# A minibinder against an RlpA-like double-psi beta-barrel protein

The starting design was a 91-residue minibinder that laid three of its strands and a loop against a surface made mostly of loops. That surface belonged to the target, an RlpA-like double-psi beta-barrel domain-containing protein from Agaricomycetes. All structures and binding effects described here were computed, not measured.

Target sequence: MHLLTTLISLSFAYGMTSASLVGDATFFNPALGACGQVNGDNDLIVALSLDQFGTGSNCGRSIVANFQGASVVATVVDKCVGCASSDIDLSPAAFSQLASTDLGRIHGVSWDFI

Starting binder sequence: MKIEFEKVGPIMLEIHGVTIPFPATYLILDGVRYPIIPSRIEPVGDNVYLRAVAKIGDEYLMIEIEVPKDASAEEIYEKLKKEAREVLRSR

The binder covered two nonpolar patches. Its Val53, Tyr60 and Met62 gathered around target Leu32, while its Glu42, Val44 and Tyr49 lay against target Val81. Charges were paired as well: binder Arg40 with target Asp89, binder Arg51 with target Asp78, and binder Glu64 with target Lys79. From the binder's loop, His16 hydrogen-bonded to the backbone of target Phe27.

Each step changed the best binder so far, called the reference, and was judged against it.

## The Leu32 patch and the aspartates

Step 1 put alanine in place of Ser39 and tryptophan in place of Tyr60. The serine had grazed target Asn29 and Ala31, and the tyrosine had rested on target Leu32 and Val38. The variant was a keeper, predicted to bind better, and became the reference. Ala39 brushed only Ala31, and Trp60 kept both of the tyrosine's partners. The larger ring may have covered that nonpolar pair more fully, although the two changes were not tested apart.

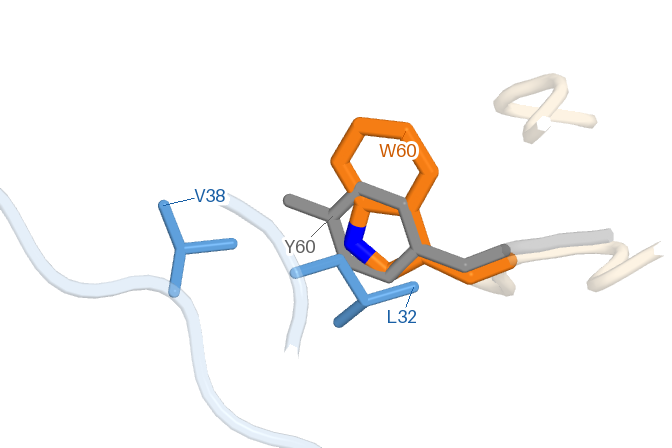
Tryptophan in place of Tyr60 beside target Leu32 and Val38, with the old side chain gray, the new one orange and target residues blue. Each close-up shows one of several predicted models, with close polar atoms joined by dashes; the text goes by what most predictions agree on, which may be fewer bonds.

Step 2 examined histidine in place of Arg40 and methionine in place of Arg51. Arg40 had lain against target Phe28 and, in this reference, formed salt bridges with Asp78 and Asp89. Arg51 had paired with target Asp78 and hydrogen-bonded to the Leu32 backbone. Predicted binding was greatly diminished, and the binder could not be placed reliably. Neither replacement offers arginine's dependable positive charge, so the aspartates probably lost their partners.

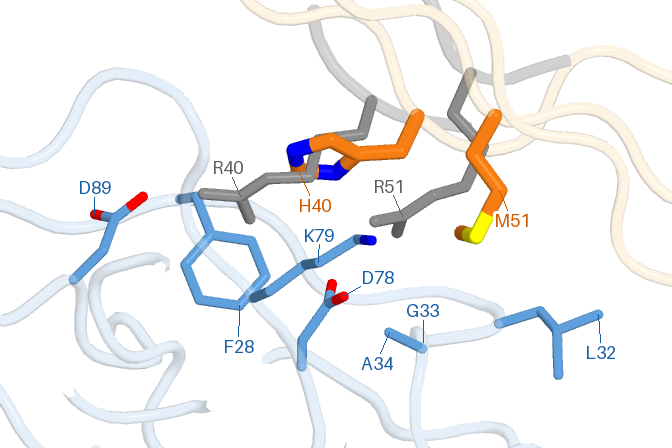
Histidine in place of Arg40 and methionine in place of Arg51, near target Phe28, Leu32, Asp78 and Asp89.

Step 3 put glutamate in place of Trp60, which had covered target Leu32 and Val38. Set against the reference, the variant was a far weaker binder in the prediction. Glu60 only skimmed those residues, and a new contact between binder Met62 and target Gly33 did not compensate. A carboxylate was presumably a poor substitute for a broad ring on a nonpolar patch.

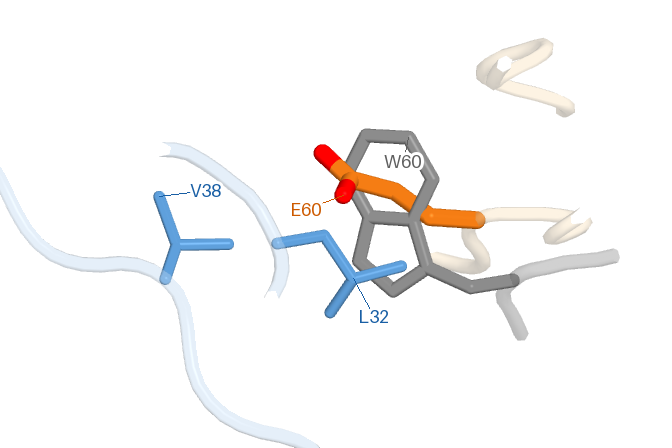
Glutamate in place of Trp60, beside target Leu32 and Val38.

Step 4 combined histidine in place of Arg40 with aspartate in place of Glu42. The arginine had engaged target Phe28, Asp78 and Asp89; the glutamate had lain against target Cys80 and Val81 and hydrogen-bonded to the backbone of Val81 and Gly82. The model returned severely impaired binding, with no trustworthy arrangement of the complex. Aspartate keeps the charge but is a carbon shorter and may have fallen short of that backbone, though losing the arginine could alone have been responsible.

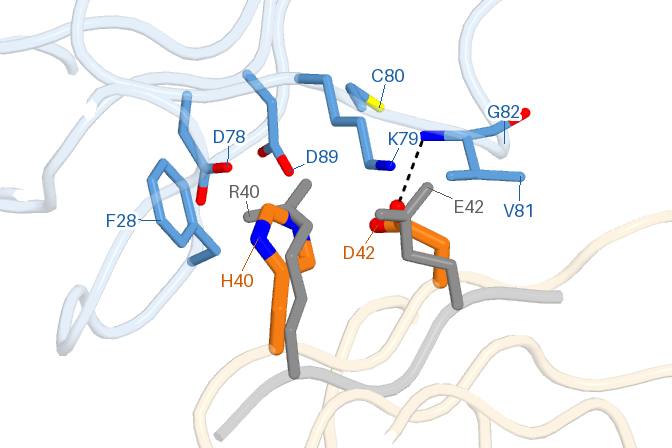
Aspartate in place of Glu42 and histidine in place of Arg40, near target Phe28, Asp78, Val81, Gly82 and Asp89.

## Outlying strands and the Asp78 contact

Step 5 put glycine in place of Ile15 and isoleucine in place of Thr25, on the binder's first and second strands. Neither old residue had made steady contact with the target. The mutant was classed as affinity-enhancing in the prediction, and both changes were carried forward. The new residues also lacked steady contacts, but binder His16 now pressed against target Asp89 and hydrogen-bonded to it. Glycine's backbone freedom may have let the adjacent histidine settle closer, although a contribution from Ile25 could not be excluded.

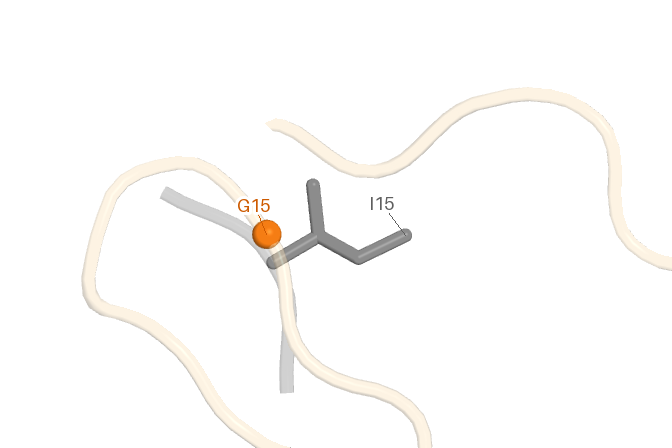
Glycine in place of Ile15, with no target residue near enough to be drawn.

Step 6 put aspartate in place of Arg51, the partner of target Asp78 and the Leu32 backbone, and glutamine in place of Glu66, which had no lasting target contact. This variant was one to drop, predicted to bind far worse. Its position on the target was uncertain. The likeliest cause was an acid facing Asp78, which would turn attraction into repulsion, but the glutamine's share was unknown.

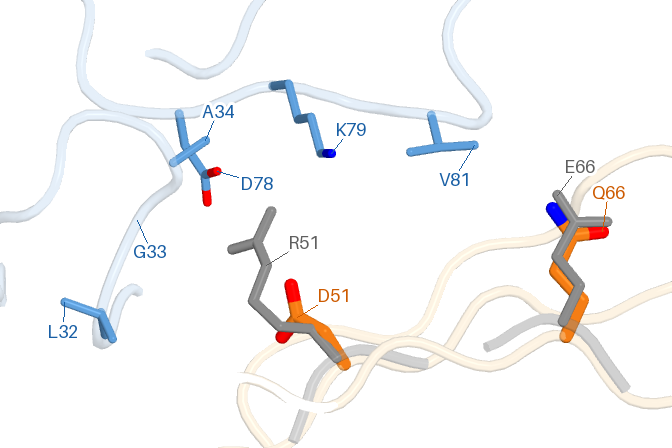
Aspartate in place of Arg51 and glutamine in place of Glu66, near target Leu32, Asp78, Lys79 and Val81.

Step 7 examined threonine in place of Pro10, a first-strand residue with no steady hold on the target. Predicted binding was enhanced, and this variant became the reference. Thr10 made no steady contact either, so the contacts did not explain the gain. Threonine suits strands and has the backbone amide hydrogen that proline lacks, so it may have steadied the binder's own sheet.

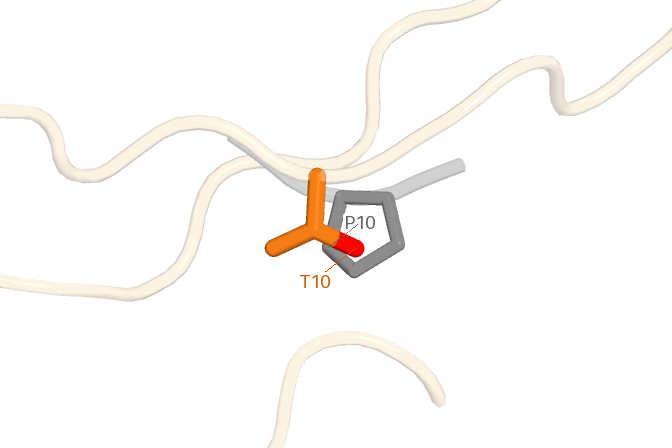
Threonine in place of Pro10, with no target residue close enough to appear.

## The Val81 and Leu32 loops

Step 8 put glycine in place of Val44, which had rested on target Val81, and tyrosine in place of Glu66, which had no regular partner on the target. Compared with the reference, the variant was a much weaker predicted binder. Gly44 lost the contact, and Tyr66 only grazed Val81. Removing the valine side chain plausibly left that patch less well covered, though the tyrosine may also have contributed.

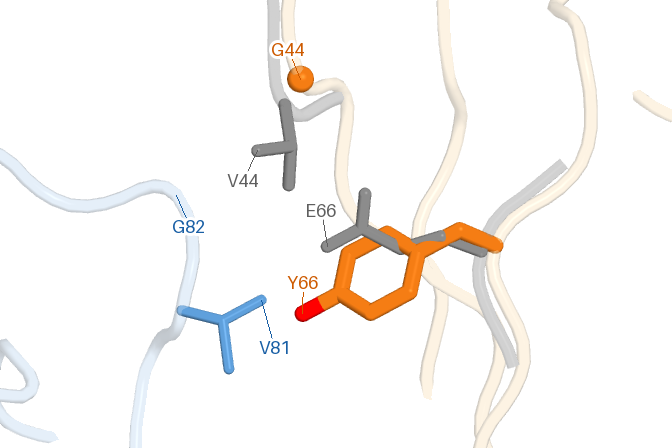
Glycine in place of Val44 and tyrosine in place of Glu66, beside target Val81 and Gly82.

Step 9 made a single change, leucine in place of Arg51, whose side chain had reached target Asp78 and the Leu32 backbone. The model indicated greatly impaired binding and gave no dependable placement. Here the loss could be assigned to position 51 alone. Leucine might seem a natural neighbor for target Leu32, but its side chain can form neither a hydrogen bond nor a salt bridge, and those appeared to be what the site required.

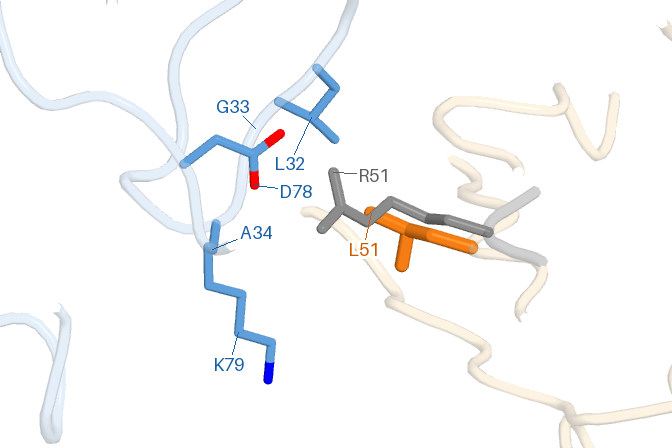
Leucine in place of Arg51, near target Leu32, Gly33, Ala34 and Asp78.

Step 10 again put glutamate in place of Trp60, which still lay over target Leu32 and Val38 in the current reference. The prediction classed the mutant as strongly affinity-reducing. Glu60 held on to Leu32 but not Val38, and binder Arg40 lost its salt bridge to target Asp78 along with a hydrogen bond it had by then formed to the Lys79 backbone. This agreed with step 3 and suggested that poor packing here could unsettle polar contacts elsewhere.

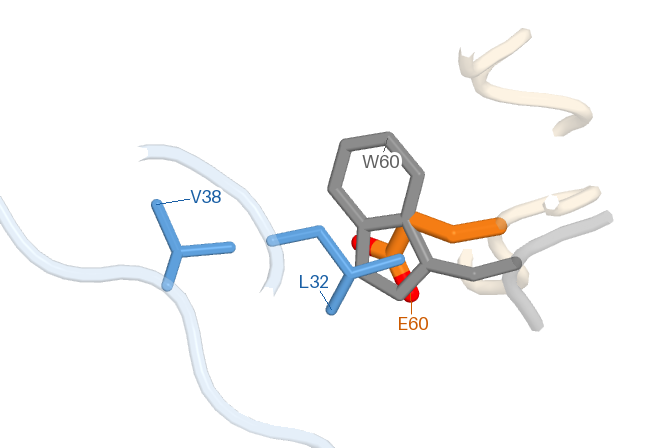
Glutamate in place of Trp60, with target Leu32 and Val38.

Step 11 put isoleucine in place of Val44, against target Val81. The predicted result was no real gain and no real loss, so the reference kept its valine. Ile44 made the same contact. Both side chains are nonpolar and beta-branched, and the extra carbon seemed to be tolerated without adding anything useful.

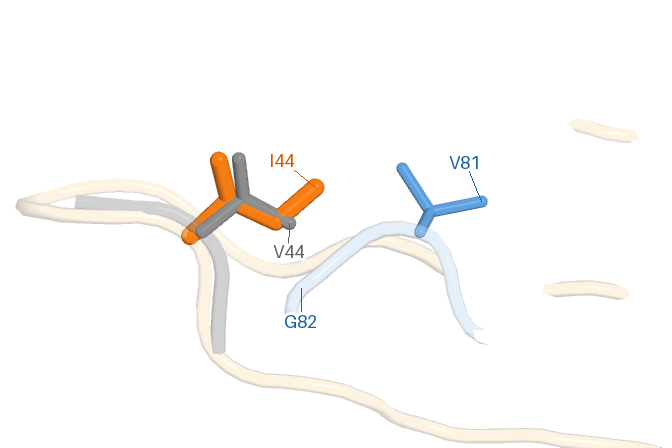
Isoleucine in place of Val44, beside target Val81 and Gly82.

Step 12 examined isoleucine in place of Val44 together with histidine in place of Arg51. The valine had touched target Val81, and the arginine target Asp78 and the Leu32 backbone. Computed binding was sharply diminished, and no reliable complex emerged. Since the isoleucine alone had been about neutral, the histidine was the probable cause: it is polar, but short and mostly uncharged.

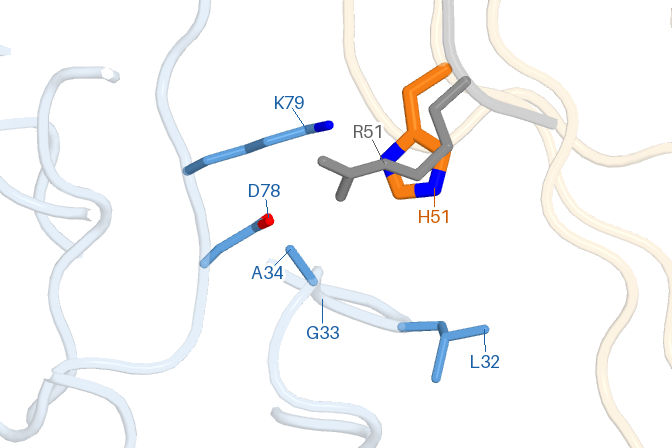
Histidine in place of Arg51, near target Leu32, Asp78 and Lys79.

## Asp89 and the surrounding surface

Step 13 put tyrosine in place of His16 and tryptophan in place of Arg40. The histidine had hydrogen-bonded to target Asp89 and the Phe27 backbone, while the arginine had engaged target Phe28, both aspartates and the Lys79 backbone. Set against the reference, the variant was predicted to be a far weaker binder, and its contacts could not be assigned with confidence. The bulkier rings may have crowded the site while depriving Asp89 of its partners.

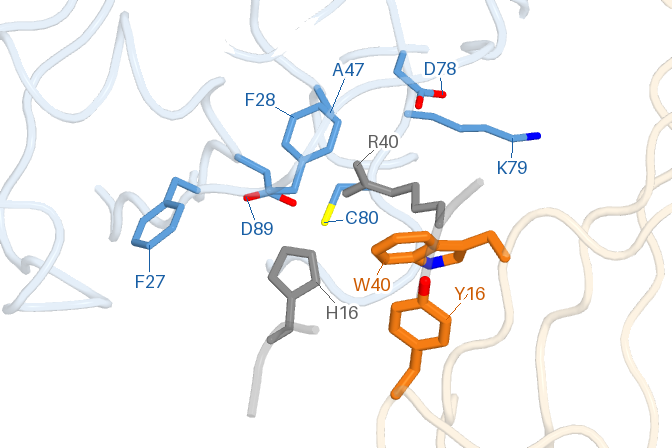
Tryptophan in place of Arg40 and tyrosine in place of His16, near target Phe27, Phe28, Asp78 and Asp89.

Step 14 paired tryptophan in place of Arg40, whose contacts were as before, with valine in place of Tyr49, which had leaned on target Val81. Modelled binding was heavily impaired, and the binder's placement was unresolved. Tryptophan could in principle stack on target Phe28 but cannot balance the aspartates' charge, and valine may have been too short to reach Val81. The two effects could not be separated.

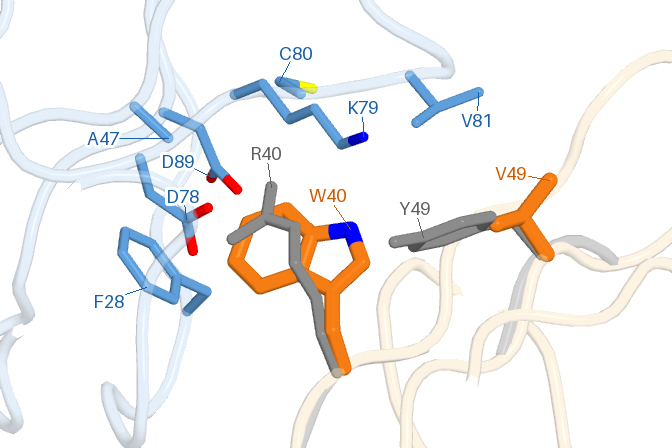
Tryptophan in place of Arg40 and valine in place of Tyr49, laid onto the earlier design's pose near target Phe28, Asp78, Val81 and Asp89.

## The Ala31 rim and the Phe27 strand

Step 15 put glutamate in place of both Arg51 and Met62. The arginine had bonded to target Asp78 and the Leu32 backbone, and the methionine had lain against Leu32. The mutant was computed to be strongly affinity-reducing, with no convincing bound arrangement. One new acid would have faced a like charge and the other a nonpolar side chain, and either mismatch could have been costly.

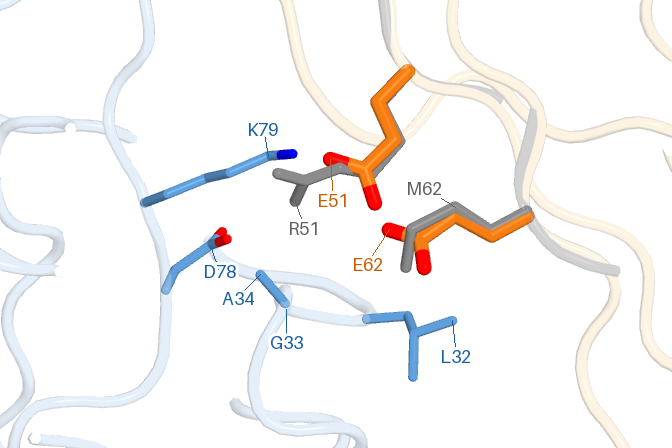
Glutamate in place of Arg51 and Met62, laid onto the earlier design's pose near target Leu32, Asp78 and Lys79.

Step 16 put lysine in place of Ala39 and leucine in place of Val44. In this reference the alanine had lightly touched target Asn29, Ala31 and Leu32, and the valine had rested on target Val81. The variant was dropped, being expected to bind far worse. Lys39 pressed against Ala31 and Leu44 still met Val81, but binder His16 lost its hydrogen bond to target Phe27 and its packing against Asp89, and binder Arg40 let go of the target's Lys79 backbone. One or both larger side chains may have nudged the binder out of register.

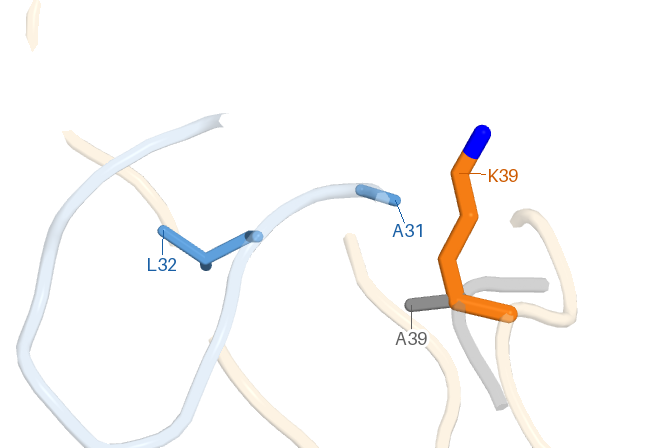
Lysine in place of Ala39, beside target Ala31 and Leu32.

Step 17 examined phenylalanine in place of His16, the partner of target Phe27 and Asp89, and valine in place of Pro43, which had grazed target Gly82. Predicted binding was diminished, though less steeply than in the preceding step, and the reference stood. Val43 grazed Gly82 as the proline had. Phe16 only brushed Phe27, and binder Arg40 again lost its bond to target Lys79. The loss plausibly reflected a ring unable to make histidine's hydrogen bonds, although neither change was tested alone.

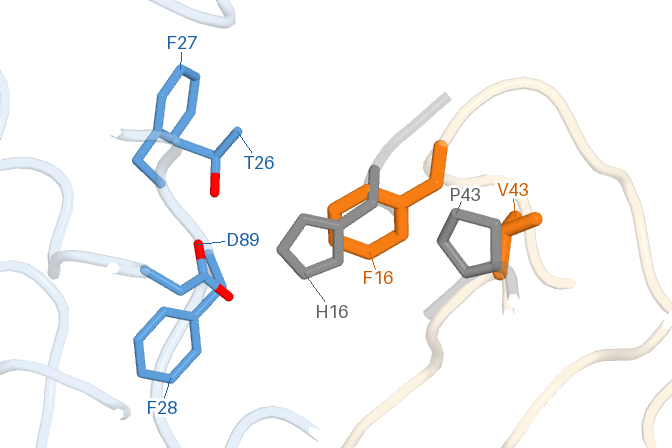
Phenylalanine in place of His16 and valine in place of Pro43, with target Thr26, Phe27, Phe28 and Asp89.

## The whole interface

The best design was the reference established in step 7, predicted to bind far better than the start. It carried Thr10, Gly15, Ile25, Ala39 and Trp60, and its interface was modelled with confidence.

Final binder sequence: MKIEFEKVGTIMLEGHGVTIPFPAIYLILDGVRYPIIPARIEPVGDNVYLRAVAKIGDEWLMIEIEVPKDASAEEIYEKLKKEAREVLRSR

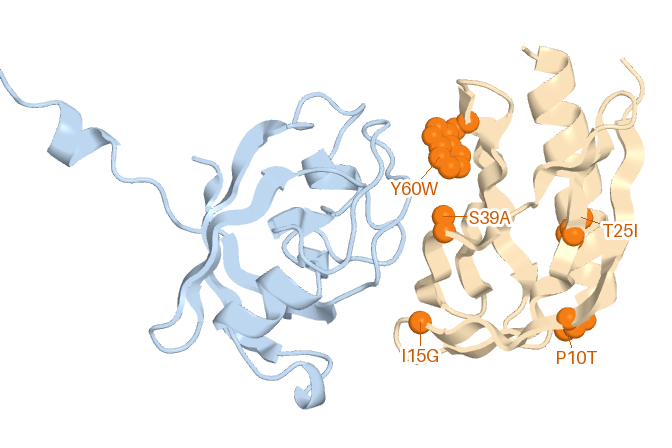
The final complex, with the target pale blue, the binder pale orange and the side chains that differ from the start as orange spheres.

The predictions favored long, positively charged side chains facing target Asp78 and Asp89. Binder Arg51 was the clearest case, since every variant lacking it fared far worse, including a single change. Arg40 appeared similarly important, although it was only ever replaced alongside another residue. Around these, the favored design kept His16 for hydrogen bonds to target Phe27 and Asp89, Glu42 for the backbone of target Val81 and Gly82, and the untested Glu64 opposite target Lys79.

The predictions also favored nonpolar cover on both patches: a large aromatic residue at binder position 60, with Val53 and Met62, over target Leu32, and valine or isoleucine at position 44, with Tyr49, over target Val81. A small residue at position 39 accompanied the better designs, and gains also came from strand positions outside the interface. The features to avoid, on this computed evidence, were acids facing target Asp78 or the Leu32 patch, uncharged substitutes for the arginines and, less certainly, larger rings at binder position 16, added bulk at 39 or glycine at 44.